# Substitutions in a nanobody against a YdhG-like protein

The target is a YdhG-like domain-containing protein from Bacillota. The starting nanobody is modelled against its N-terminal loop and the helical surface that follows, where alanines and a proline lie between acidic residues.

Target sequence: MKEKITYSSIDEYIAACTPEVQDVLQTLRKVIQESAPDAKEKISYQMPTFELHGNLVHFAAFKKHIGFYPAPSGIEAFQEEVKEYHKSKGTLQFPLDKPLPYDLISRIVKYRVASNIEKAEAKSKKKS

Starting nanobody: QVQLVESGGGMVQPGGSLRLSCAASGFTFSDYNMSWVRRAPGKGPEWVSTITGGRGRPSYADSVKGRFTISRDNAKNTLYLQMNSLKPEDTALYYCARIIHDEEGPYYDHWGQGTQVTVSS

Modelled complex:
Amino acid sequence: MKEKITYSSIDEYIAACTPEVQDVLQTLRKVIQESAPDAKEKISYQMPTFELHGNLVHFAAFKKHIGFYPAPSGIEAFQEEVKEYHKSKGTLQFPLDKPLPYDLISRIVKYRVASNIEKAEAKSKKKS
Amino acid sequence: QVQLVESGGGMVQPGGSLRLSCAASGFTFSDYNMSWVRRAPGKGPEWVSTITGGRGRPSYADSVKGRFTISRDNAKNTLYLQMNSLKPEDTALYYCARIIHDEEGPYYDHWGQGTQVTVSS
């Protein structure tokens, strides 16, 4: 009986990939951790996920690319810079045969951090 | 026809060692990432270790790191798990699983029937 993996951690997810993809994903993970030091790791939608006051970013490995999911607002804020990667709604695709744009990824993650904090603070003010 | 057959389980005292084997057939063993996954009584599956295809890069769950060693012998189509410094919480049915990686990402597509490891005084 074939059974989909129910990942419990980003470690388990990465371990299932080829060595070359593992190295790419660990670098991506490190860039996200450094850009969002207060974010926590989890698995959501069967994908590596970072959360900080809600979902922050997700990523996944596919055969020929990395899928990166910074929410629609993360894509909209960087629309011109992500144009070549924006292949579907809500998703950026980074080809595995080229270096990932880590500086751009870092800036998107930092924007998402600021956005999530601002939304969380706005909710607190309305409650009071 | 893909087959995975685990062996080497048994009863052992805390602090003891066991070596599990998984005999693979029906596919090109060296092309595939392989995992050990365990299931304790009344609990869900817990990932233990994965080794990639070829010569293999190992990865381990935190709970076994430093105590367990995964390896493979591609000439014999066999996956191994050396388990040292065994603890009662390592008691479980241990499964060998094959990982495939396609357009939808990685998943386990075949499992063995498992081999029981019991660690008790």

All structures and binding effects described here are computed predictions, not measurements. Numbering is sequential along each chain, not by an antibody scheme. Each step makes substitutions in the baseline, the best nanobody so far.

## 1. R57N/S59N

R57N/S59N ranks far lower than the starting design, which remains the baseline. In CDR2, R57 lies against target P19 and forms a salt bridge with target D23, while S59 touches target A15. The variant has no reliable pose. A short, neutral asparagine cannot keep the salt bridge, though either substitution could be responsible.

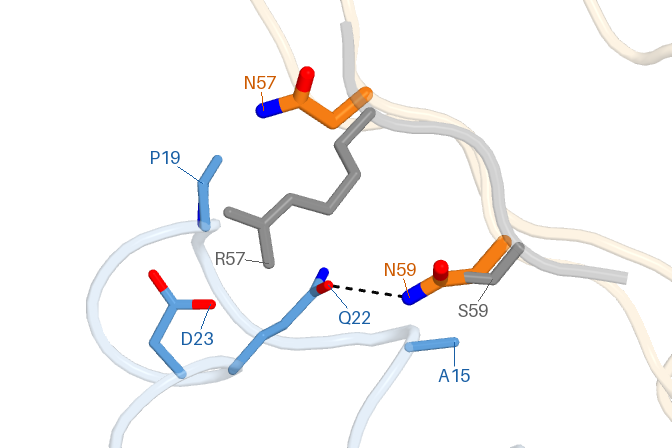
R57N/S59N with target A15, P19, Q22 and D23, showing old side chains in gray, new ones in orange and target residues in blue. The close-ups each come from a single predicted structure, whose polar contacts are dashed; the description keeps to bonds found in a majority of the models.

## 2. N33F/D109W

N33F/D109W is expected to be a much weaker binder and is dropped. N33 in CDR1 hydrogen-bonds to the target backbone at A16 and C17, and D109 in CDR3 rests against target K2. Phenylalanine cannot supply those hydrogen bonds, a plausible cost, but the new complex is too uncertain to show what happens.

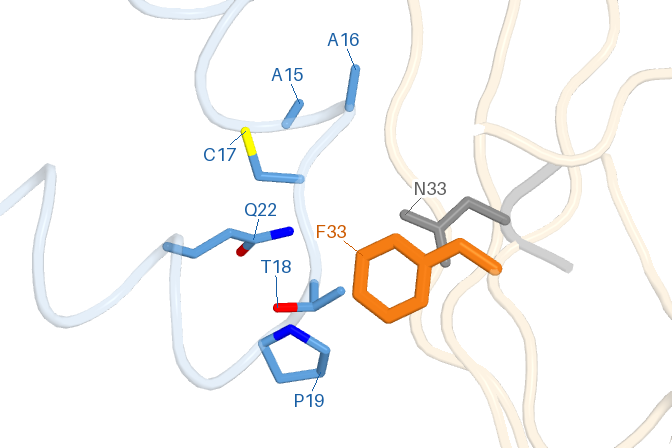
N33F beside target A15 through P19 and Q22.

## 3. S59F/I99T

S59F/I99T is predicted to destabilize the complex greatly, so the baseline stands. S59 and CDR3 residue I99 cover target A15 and A16, respectively. No dependable pose emerges for the variant. Alanines allow a close approach, which phenylalanine may obstruct, while threonine offers them less nonpolar surface than isoleucine.

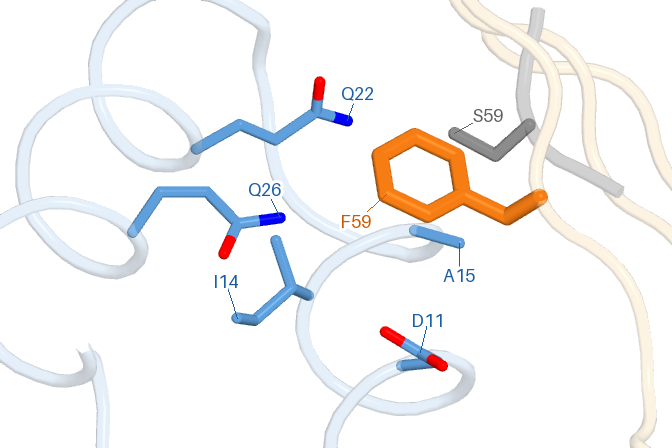
S59F near target D11, I14, A15, Q22 and Q26.

## 4. R57L/S59R

R57L/S59R ranks far lower and is discarded. It alters the same contacts with target A15, P19 and D23 as step 1, and again the nanobody cannot be placed reliably. An arginine at position 59 apparently does not stand in for the one at 57.

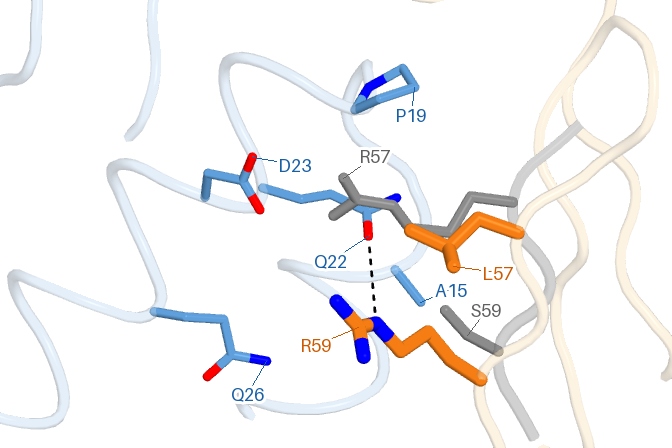
R57L/S59R with target A15, P19, Q22, D23 and Q26.

## 5. Y32H/I100V

Y32H/I100V is a better predicted binder and becomes the baseline. Neither position, in CDR1 and CDR3 respectively, contacts the target consistently before or after. Elsewhere in CDR3, D102 gains a salt bridge with target K4, P106 packs against target Y7, and Y107 gains a backbone hydrogen bond to that residue. Y108 loses its backbone bond to target E3. The effect may be an indirect adjustment of the loop, and neither substitution can be credited alone.

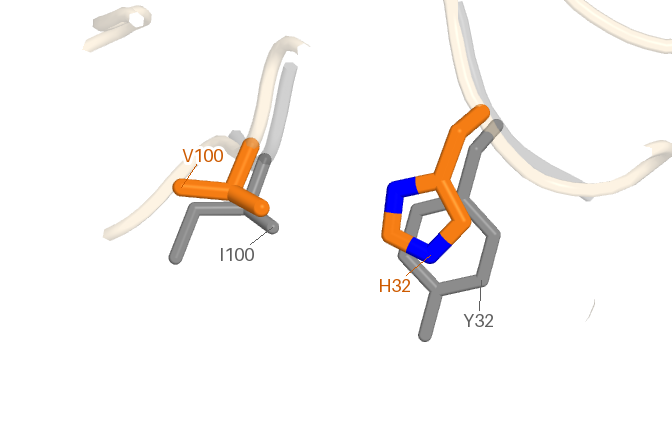
Y32H/I100V, with no target residue close enough to draw.

## 6. D102Y/E104Q

D102Y/E104Q ranks about level with the baseline and is not kept. Both original CDR3 residues form salt bridges with target K4. Y102 has no persistent contact, Q104 only grazes target A61 and F62, and binder Y107 stops packing against target K4. These salt bridges therefore seem dispensable, as solvent-exposed ion pairs often are.

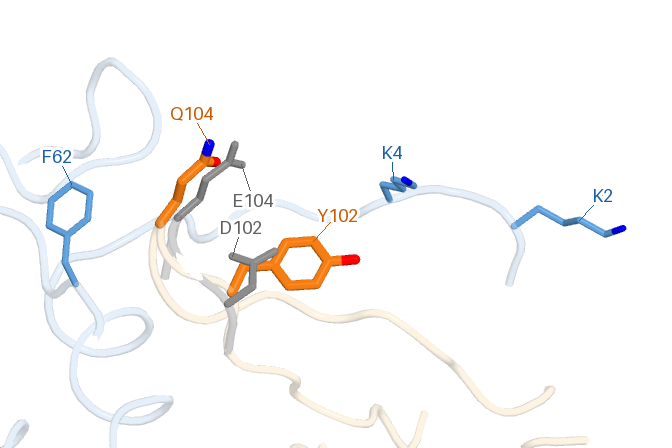
D102Y/E104Q near target K2, K4 and F62.

## 7. T52P/Y107L

T52P/Y107L is a much poorer predicted binder and is set aside. T52 in CDR2 sits against target P19. Y107 packs against target K2 and K4 and hydrogen-bonds to the former, besides its backbone bond to target Y7. Proline may distort CDR2, and leucine lacks the tyrosine hydroxyl, but the variant has no trustworthy pose to support either explanation.

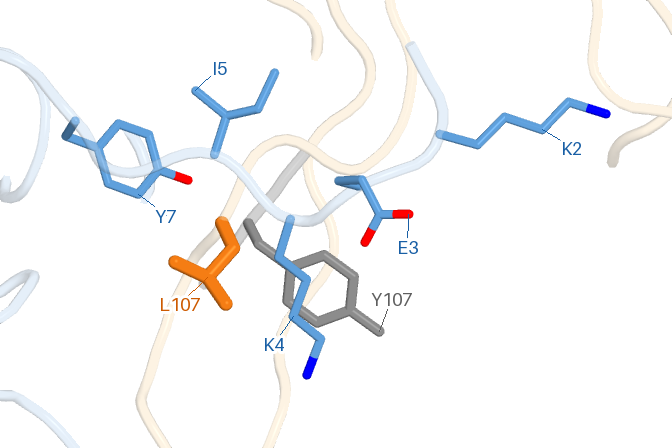
Y107L beside target K2 through I5 and Y7.

## 8. T52Q

With T52Q, the design ranks far lower, leaving the baseline unchanged. Glutamine keeps the contact with target P19 and adds hydrogen bonds to the target backbone at A15 and C17. However, binder R57 and S59 lose their packing against target P19 and A15, and D102 loses its salt bridge to target K4. The surrounding fit appears to depend on threonine's shape, and the new hydrogen bonds do not compensate for disturbing it.

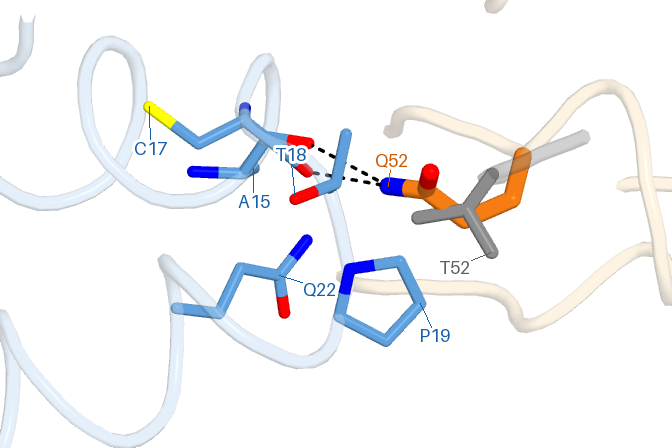
T52Q with target A15, C17, T18, P19 and Q22.

## 9. H101L

H101L leaves predicted binding about the same and is not adopted. H101 in CDR3 hydrogen-bonds to the backbone of target A16, whereas leucine only brushes target T18. The salt bridge from D102 to target K4 also disappears. Neither polar contact seems essential.

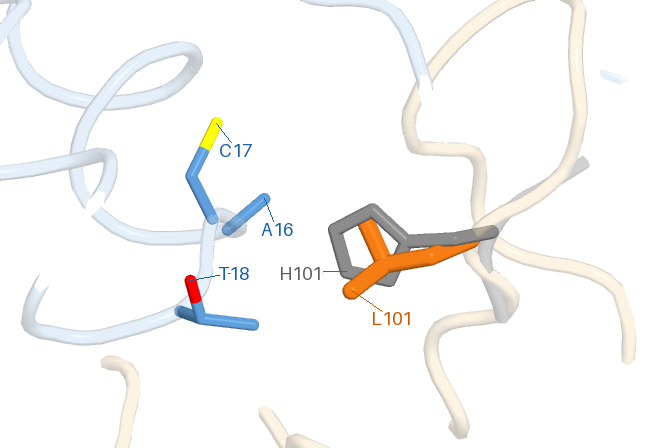
H101L beside target A16, C17 and T18.

## 10. H101L/Y107R

H101L/Y107R is predicted to stabilize the complex and becomes the baseline. L101 again gives up histidine's hydrogen bond, lightly touching target A16 and T18. R107 keeps the backbone bond to target Y7 but sheds tyrosine's contacts with target K2 and K4. In the framework, V37 now meets target K4, while R39 packs against target M1 and forms a salt bridge with target E3. The CDR3 salt bridges to target K4 are lost, as is the packing of Y108 against target I5.

Because H101L alone changes little, the gain points to Y107R, at least alongside L101. It may free the target's N-terminus to settle against the framework.

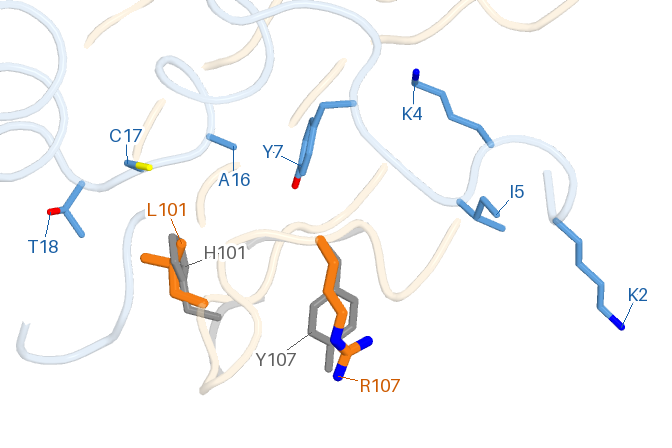
H101L/Y107R with target K2, K4, Y7, A16 and T18.

## 11. R55K

R55K ranks about the same, and the baseline keeps arginine. Neither side chain makes lasting contact with the target from this CDR2 position, consistent with the small effect of a charge-preserving exchange.

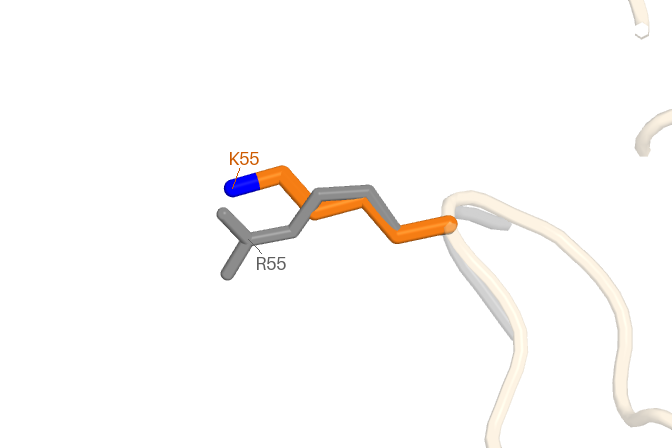
R55K, with no target residue near enough to appear.

## 12. R57Y/Y108M

R57Y/Y108M is expected to be a far weaker binder and is dropped. In the baseline, R57 engages target P19 and D23, while Y108 lies against target K4 and Y7 and hydrogen-bonds to target E12. The variant's placement is uncertain. Tyrosine lacks arginine's charge and methionine lacks tyrosine's ring and hydroxyl, so both substitutions may contribute.

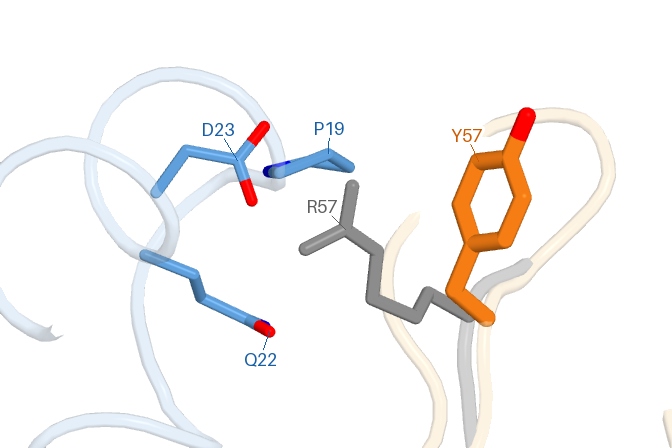
R57Y laid onto the earlier design's pose, near target P19, Q22 and D23.

## 13. S59K/R107L

S59K/R107L ranks far lower and is not carried forward. S59 touches target A15 and R107 has a backbone bond to target Y7, but the variant yields no credible pose. Lysine may be too large, like the other replacements for S59. Leucine at 107 also appears in step 7, so the cause remains ambiguous.

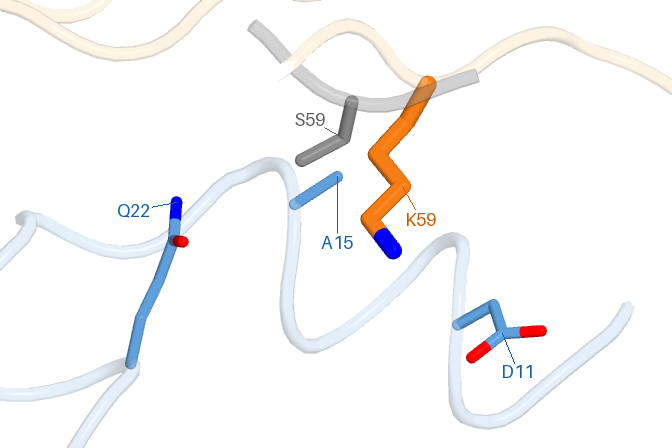
S59K near target D11, A15 and Q22.

## 14. R107Y/Y108E

R107Y/Y108E is predicted to destabilize the complex severely and is discarded. With no reliable pose, the baseline contacts with target K4, Y7 and E12 cannot be traced. The variant differs from the well-tolerated design of step 9 only by Y108E, which implicates glutamate. It removes an aromatic surface and probably brings a negative charge close to target E12.

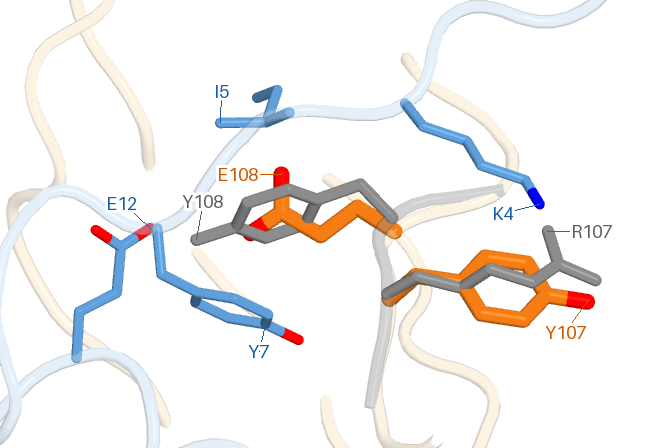
R107Y/Y108E with target K4, I5, Y7 and E12.

## 15. N33W/G105D

N33W/G105D gives a much poorer predicted binder, and the baseline holds. N33 bonds to the target backbone at A16 and C17, while G105 in CDR3 scarcely reaches target A61. The new contacts cannot be assigned. As in step 2, an aromatic ring may fit poorly in place of asparagine, though replacing glycine could also strain CDR3.

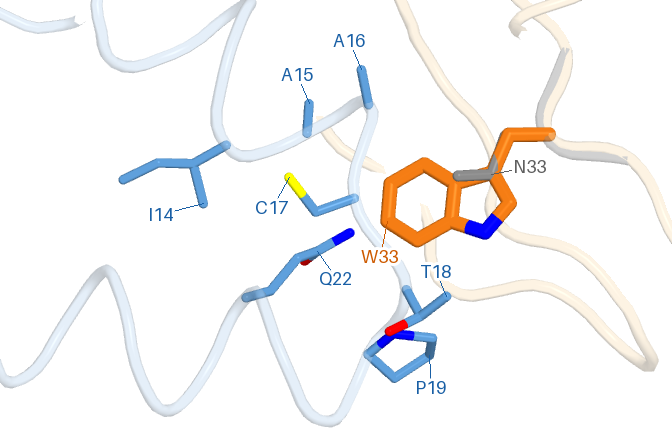
N33W laid onto the earlier design's pose, beside target I14 through P19 and Q22.

## 16. P106Y

P106Y is expected to be a stronger binder and becomes the baseline. Proline at this CDR3 position packs against target Y7, Y13 and A16. Tyrosine keeps the backbone bond to target Y7 and lies across target A16, C17, T18 and A61. Binder L101 gains contact with target K63, while N33 loses its bond to target C17. The larger ring probably helps by reaching from the target's helical patch to a neighboring strand.

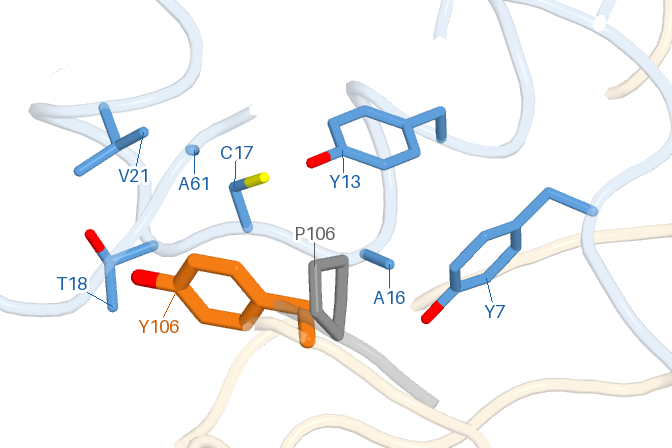
P106Y among target Y7, Y13, A16, C17, T18 and A61.

## The final design and what the target favors

The best design, from step 16, carries Y32H/I100V/H101L/P106Y/Y107R. It ranks far higher than the start, and its interface is predicted with confidence.

Final nanobody: QVQLVESGGGMVQPGGSLRLSCAASGFTFSDHNMSWVRRAPGKGPEWVSTITGGRGRPSYADSVKGRFTISRDNAKNTLYLQMNSLKPEDTALYYCARIVLDEEGYRYDHWGQGTQVTVSS

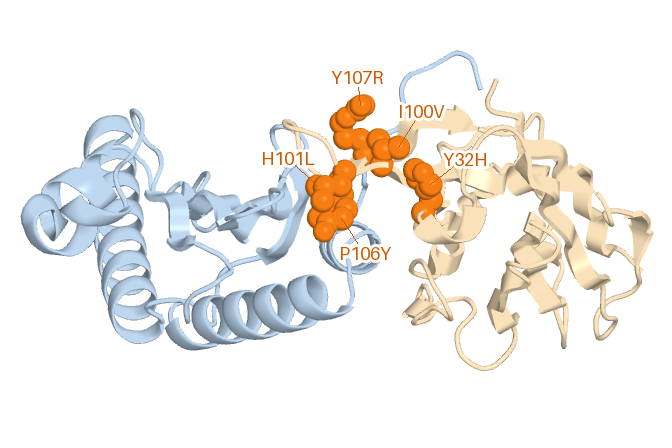
The final complex, with the target pale blue, the binder pale orange and side chains that differ from the start as orange spheres.

The predictions favor a close fit over target A15, A16 and P19, supplied by binder W47, T50, T52, S59 and I99, with small side chains at 52 and 59. Beside this patch, they favor asparagine at 33 to bond to the target backbone and arginine at 57 to reach target Q22 and D23. The preferences at 33, 57, 59 and 99 rest on paired substitutions, and those at 47 and 50 on contacts alone.

In CDR3, the predictions favor backbone bonds from 106 and 107 to target Y7, a tyrosine at 106 spanning target A16 and A61, and a tyrosine at 108 covering target I5 and Y7 and bonding to target E12. Arginine is preferred at 107 alongside L101, with framework R39, Y95 and W111 receiving the target's N-terminus. Salt bridges to target K4 appear optional.

The models argue against aromatic residues at 33, glutamine or proline at 52, neutral residues at 57, larger residues at 59, leucine at 107 and an acid at 108. They also disfavor extra hydrogen bonds that come at the cost of packing against target A15 and P19.